The target was an Orn/DAP/Arg decarboxylase 2 N-terminal domain-containing protein.

Target sequence: MTSAVDAAIDDPLPPSVPRNAGHSVPAAALRDRRTANWVRSHGISVTACDDRDLDLVRSNGIRSRQVIFRCPAAPATLRRADDLGVSRFVVTTGAQLTRLATCAGRNHYVYLDDDAPLMLGDPKVKVIGLHTRVDDQDWAGSAQKLVARSAVLLACGSMVRRIMLSGGPVELWLDVNCDRARQIVADVDAAVRAEAEYWHVPAPAVSMAALSTGN

Starting nanobody, numbered sequentially along the chain: EVQLVESGGGLVQPGGSLRLSCAASGFTISRSIMGWFRQAPGQEREFVAWIITRFDDTYYSDSAKGRFTISRDNAKNTVYLQMNSLKPEDTGVYFCAKVNPEARSRDELISWGQGTQVTVSS

Folding the sequences together gives this model.
């Protein structure tokens, strides 16, 4: 199911891409030339969190519309991402939301992380999704929690069209023949569909965000 | 029939504490989304806290975070809001809320209690 939010945000994925097929890779993965070429040529989303990541994005010719910036505490780095044309952000605090609202006249599209405030009132900051990190390998349970959270947001007047689950190394998600990845996606899709039906909310589009393993 | 009955409001000095209760009937809270909103005179009703009881997953407004705690007791079918370090800005009517999973319209998404008055003044 392709949502109107995906089309409206100029997501690099075509509107016809299956809901469960979205992936993103950490900027650090761009150090591998084969991965960088694949990411650039297929318009795969890249998560960036600091100045080094933004340097990797630029040096590899990754377009700003492919970038999802995980907001750091540092205001200068957030401003740099905005200046580069990055429009999609993961936010964890009200201070970050306020800071984005005061940036230039560009619309800012946000995923709310677990600790982010659930309510927004600023027209320049548009909530498009929810994000969580999967810590205990409970992919389906984490997805269910985000769908239930989307029902809270709907009750507060905000429609959530996407969820993003962070976890697993790049290799897990990039190997098309990986049975474990396939099973995770199937379990998540089933859980999302069932939970969305329970809460009478639209089933959000799901993306998997690989994490950079430490070596 | 879903009913939500708030209690525990009152007059308290700044810096004080109150514990609000919301006794639920007509459903079990163990698989519910429950919350608290508040409304000062002449203002819109504003979000304070939510709990997704199945996951024990809590959310707070910026003004509540660090001072208020939402919790539940499934055996008593009751949700609580512990309010500490109260400020005059916290004055208002506090409403218990429940998300209705069978709602077919936005107007019916939330069931509300009648509210309990909290007044913080010296």

Every structure and binding verdict here came from prediction, not measurement.

## Design 1: position 57

The first swap was D to Y at position 57 in the binder's CDR2, where the aspartate rested against target K145. In the modelled complex, this variant bound far less favorably than the starting design, which remained the running best. The tyrosine found no stable partner, and binder I52 lost contact with target R149. A small acidic side chain probably suited this basic patch better than a bulky ring.

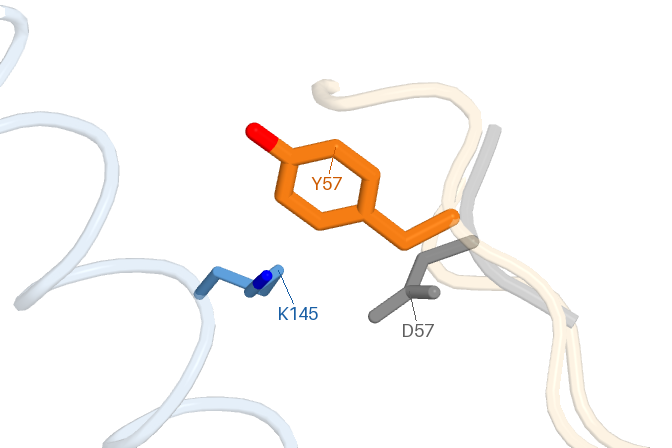
D to Y at position 57 beside target K145, with the old side chain gray, the new one orange and the target's residues blue. In every panel, a dashed line is a polar contact in that particular model; some don't hold up in repeat predictions, and the text doesn't count them.

## Design 2: positions 33 and 55

This design paired I to V at position 33 in CDR1 with F to N at position 55 in CDR2. The isoleucine had touched target V152 and W199, and the phenylalanine lay along target helix residues Q144, K145 and A148. With both swaps introduced, the nanobody became a much weaker predicted binder. No reliable pose emerged. Both swaps removed nonpolar surface, a plausible cause.

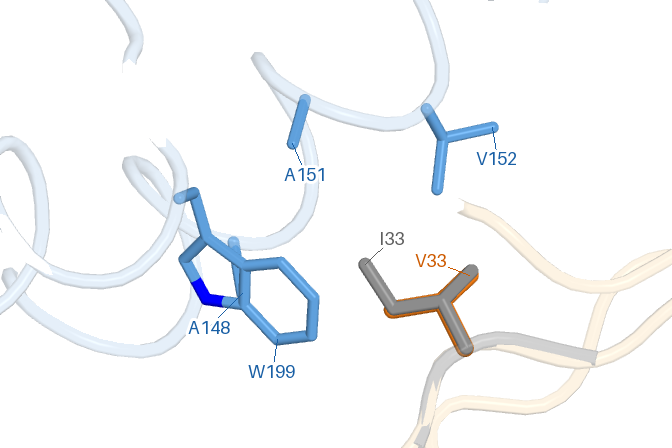
I to V at position 33, overlaid on the earlier pose near target V152 and W199.

## Design 3: positions 55 and 106

Next came F to R at position 55, replacing the ring on the target helix, and R to L at position 106, a CDR3 residue touching target G157. The predicted verdict was strongly unfavorable. The binder could not be placed with confidence, so there were no contacts to explain the loss.

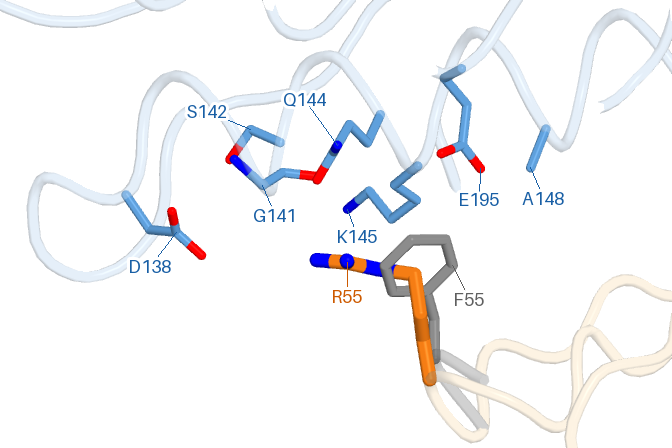
F to R at position 55, with target Q144, K145, A148 and E195.

## Design 4: positions 55 and 110

Here F to H at position 55 accompanied I to H at position 110. The old residues had leaned on the target's Q144, K145 and A148 patch and on its A155, respectively. Predicted affinity fell sharply relative to the running best. The pose was uncertain, perhaps because two hydrophobic contact residues had become more polar at once.

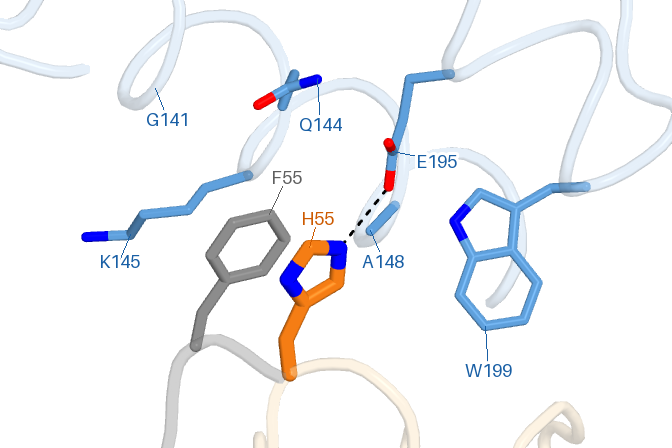
F to H at position 55, near target Q144, K145 and A148.

## Design 5: positions 50 and 52

The swaps were W to F at position 50 and I to W at position 52. The tryptophan had covered target V152 and C156, and the isoleucine target A148, R149 and V152. The pair was predicted to be strongly affinity-lowering. No dependable pose resulted, but shrinking one side chain while enlarging its neighbor may have spoiled the fit against the helix.

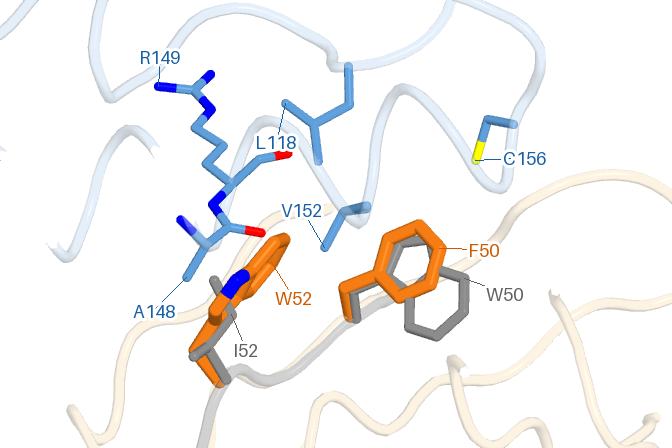
W to F at position 50 and I to W at position 52, overlaid on the earlier pose near target A148, R149, V152 and C156.

## Design 6: positions 55 and 103

F to R at position 55 again replaced the helix-facing ring, this time with A to S at position 103, which had grazed target H200. The modelled variant bound far less favorably than the running best. The arginine hydrogen-bonded to target Q144 and formed a salt bridge with target E195, while the serine held no lasting contact. Those polar gains may not have repaid the lost packing on target K145 and A148.

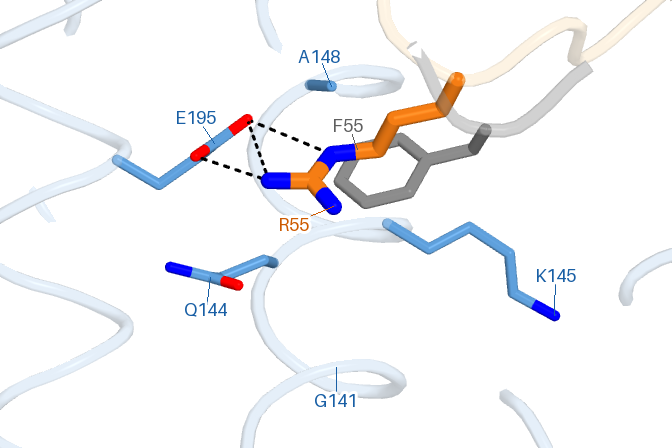
F to R at position 55, among target Q144, K145, A148 and E195.

## Design 7: positions 33 and 99

I to R at position 33 was combined with V to W at position 99 in CDR3. Both old residues had touched target W199, and the isoleucine also met target V152. Once these went in, the expected binding became much weaker. The docking was unreliable; a charge and a large ring were plausibly hard to fit into this hydrophobic patch.

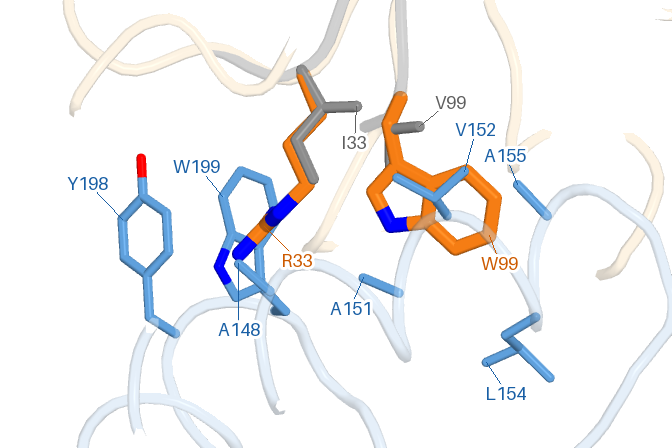
I to R at position 33 and V to W at position 99, overlaid on the earlier pose near target V152, A155 and W199.

## Design 8: position 32

The lone swap was S to F at position 32, where the serine had only brushed target W199. The computed verdict was unfavorable. The phenylalanine made no consistent target contact, and the contacts did not otherwise explain the decline.

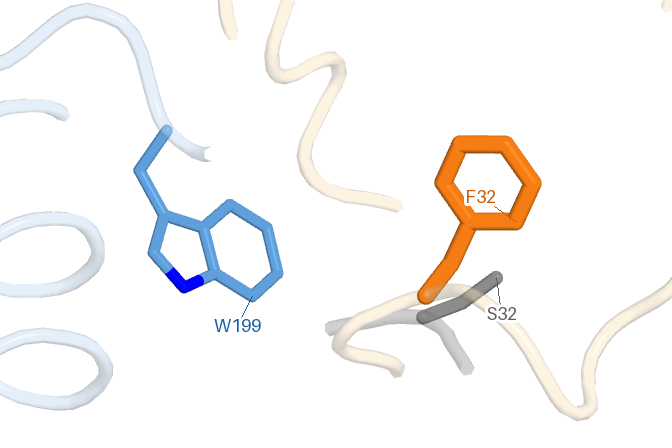
S to F at position 32, with target W199.

## Design 9: positions 33 and 110

I to V at position 33 returned alongside I to L at position 110. The first isoleucine had touched target V152 and W199, the second target A155. Against the running best, predicted affinity decreased. Both replacements kept those partners, and binder L109 also reached target A155, so the contacts offered no clear reason.

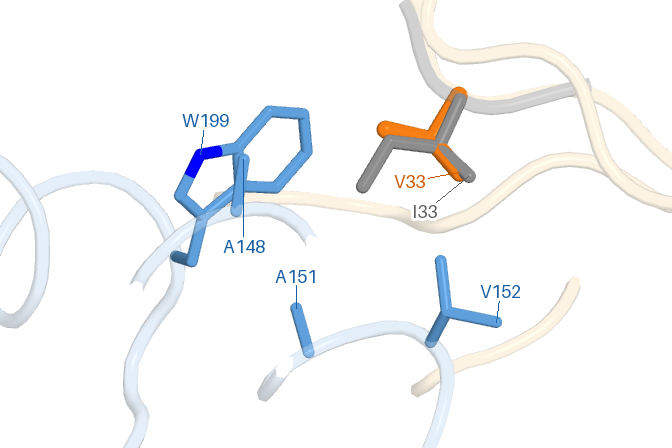
I to V at position 33, beside target V152 and W199.

## Design 10: positions 33 and 55

This design made I to L at position 33, against target V152 and W199, and F to H at position 55, against target Q144, K145 and A148. The prediction classed it as strongly affinity-lowering. It gave no trustworthy pose. Histidine at binder position 55 was again a suspect, although it was never tested alone.

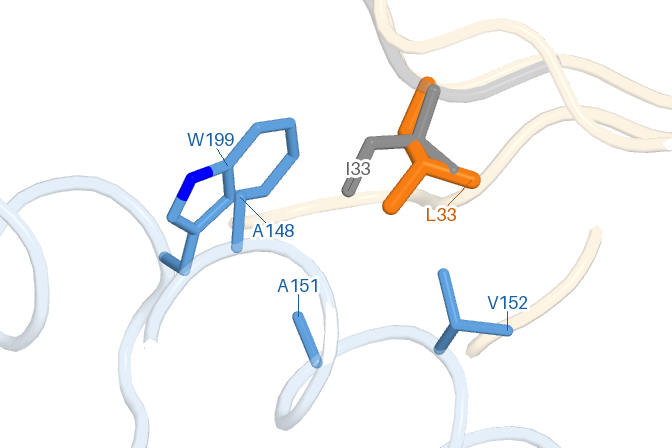
I to L at position 33, near target V152 and W199.

## Design 11: position 55

F to G at position 55 removed the side chain lying on target Q144, K145 and A148. In the computed complex, binding was far less favorable than for the running best, still the starting design. No convincing pose remained. This single swap showed that the position mattered on its own, probably through ring packing, though glycine could also have loosened the loop.

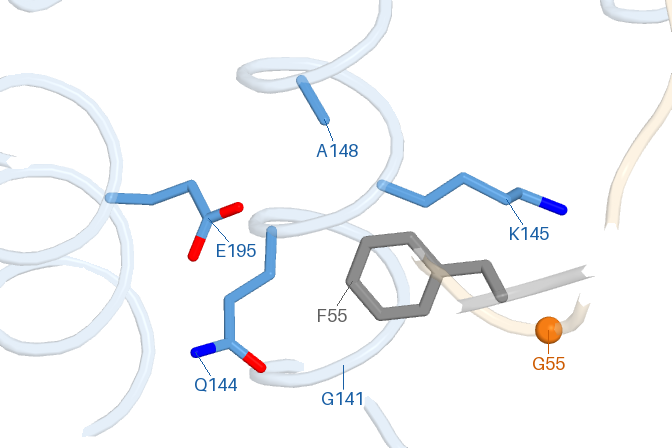
F to G at position 55, overlaid on the earlier pose by target Q144, K145 and A148.

## Design 12: position 59

The swap was Y to R at position 59 in CDR2, where the tyrosine sat against target L118 and R149. With it, the nanobody became a tighter predicted binder, and this design took over as the running best. The arginine kept the L118 contact and hydrogen-bonded to the backbone of target A116, while binder L109 left target L154. Reaching the loop backbone with a long hydrogen-bond donor apparently outweighed the nearby positive charge of target R149.

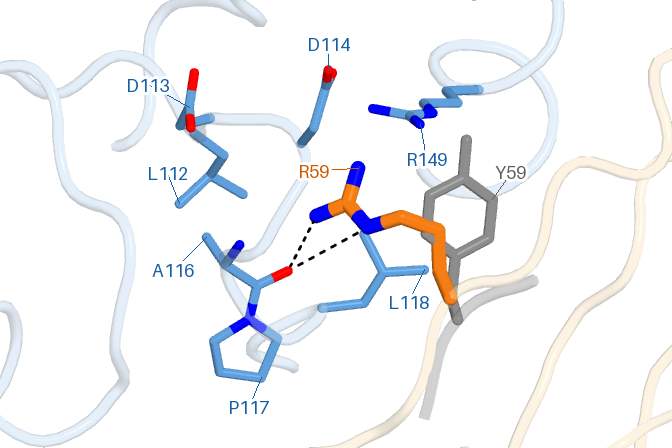
Y to R at position 59, with target A116, L118 and R149.

## Design 13: positions 33 and 101

On that background came I to V at position 33 and P to K at position 101 in CDR3. The isoleucine had contacted target V152 and W199, and the proline target Y198 and W199. The predicted verdict was favorable, and both swaps were carried forward.

The new residues kept the same partners. Elsewhere, binder W50 gained target L153, binder R54 gained target Y198, and binder I110 lost target A155. A small reseating may have helped, but neither swap could be credited alone.

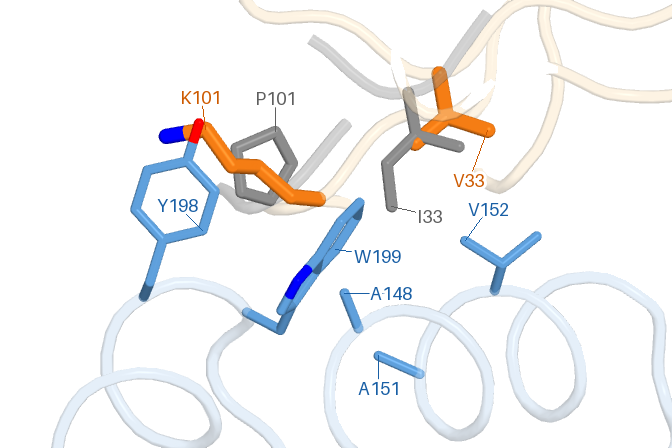
I to V at position 33 and P to K at position 101, near target V152, Y198 and W199.

## Design 14: positions 99 and 101

V to I at position 99 came with K to P at position 101, restoring the original proline. The valine had only skimmed target V152, A155 and W199, while the lysine lay on target Y198 and W199. Predicted affinity increased, making this the running best.

The isoleucine settled against target V152 and C156, and the proline against target A151, V152, A155 and W199. Fuller nonpolar coverage of the helix was the likely reason, with the two contributions unresolved.

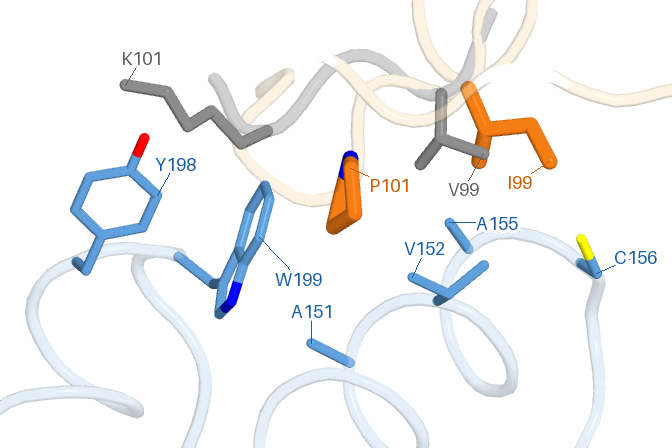
V to I at position 99 and K to P at position 101, with target A151, V152, A155, C156 and W199.

## Design 15: position 55

F to Y at position 55 added a hydroxyl to the ring, which by now touched target Q144, K145, A148 and E195. The swap was predicted to be roughly affinity-preserving and was not kept. Tyrosine retained the packing and hydrogen-bonded to target E195, but binder R59 lost its bonds to the backbone of target D113 and A116. Gain and loss may have cancelled.

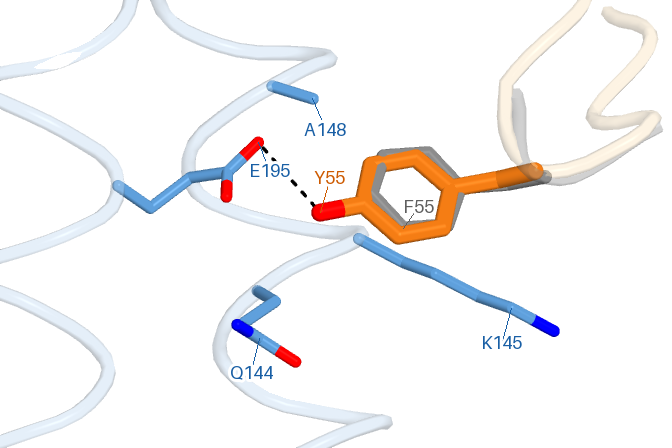
F to Y at position 55, beside target Q144, K145, A148 and E195.

## Design 16: position 31

R to V at position 31 changed a CDR1 residue in glancing contact with target Y198. The modelled variant bound about as favorably as the running best, which stayed unchanged. Valine's contact was just as marginal, and binder D62 picked up target M119. This side chain probably contributed little to the interface.

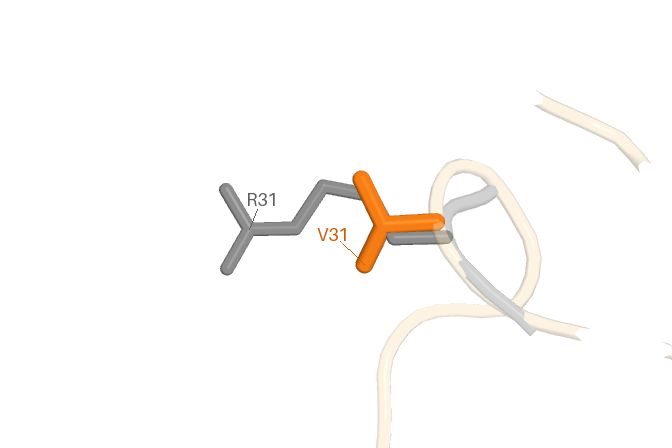
R to V at position 31, with no target residue close enough to be drawn.

## What the predictions favored

The overall best was design 14, predicted to bind far better than the start. It carried I to V at position 33, Y to R at position 59 and V to I at position 99.

Final sequence: EVQLVESGGGLVQPGGSLRLSCAASGFTISRSVMGWFRQAPGQEREFVAWIITRFDDTRYSDSAKGRFTISRDNAKNTVYLQMNSLKPEDTGVYFCAKINPEARSRDELISWGQGTQVTVSS

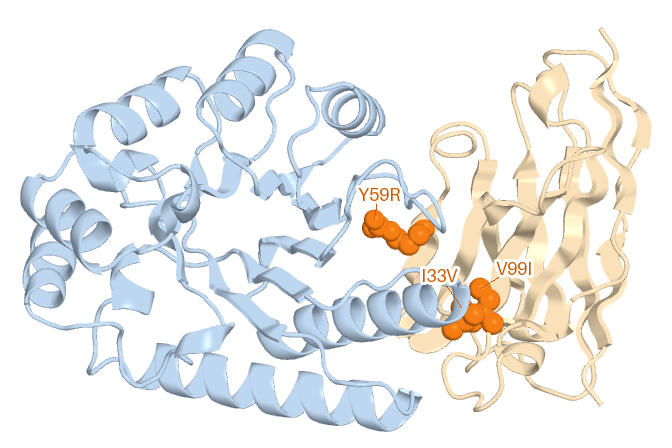
The final complex, with the target pale blue, the binder pale orange and the side chains that differ from the start as orange spheres.

The predictions favored a fitted hydrophobic surface over the target helix from A148 to C156 and the neighboring W199. Binder W50 and I52 supplied one part, and the compact nonpolar V33, I99 and P101 the other. Binder position 55 did best with phenylalanine or tyrosine lying across target Q144, K145 and A148.

Around that core, the favored design used charged residues. Binder R54 paired with target E195, binder D57 paired with target R149, and binder R59 hydrogen-bonded to the target loop backbone at D113, D114 and A116.

Single swaps argued against glycine at binder position 55, tyrosine at 57 and phenylalanine at 32. Paired swaps, with less certain blame, argued against asparagine, histidine or arginine at 55, shifting bulk from 50 to 52, and arginine at 33 together with tryptophan at 99. An added hydrogen bond or salt bridge did not by itself ensure better predicted binding when existing contacts were given up.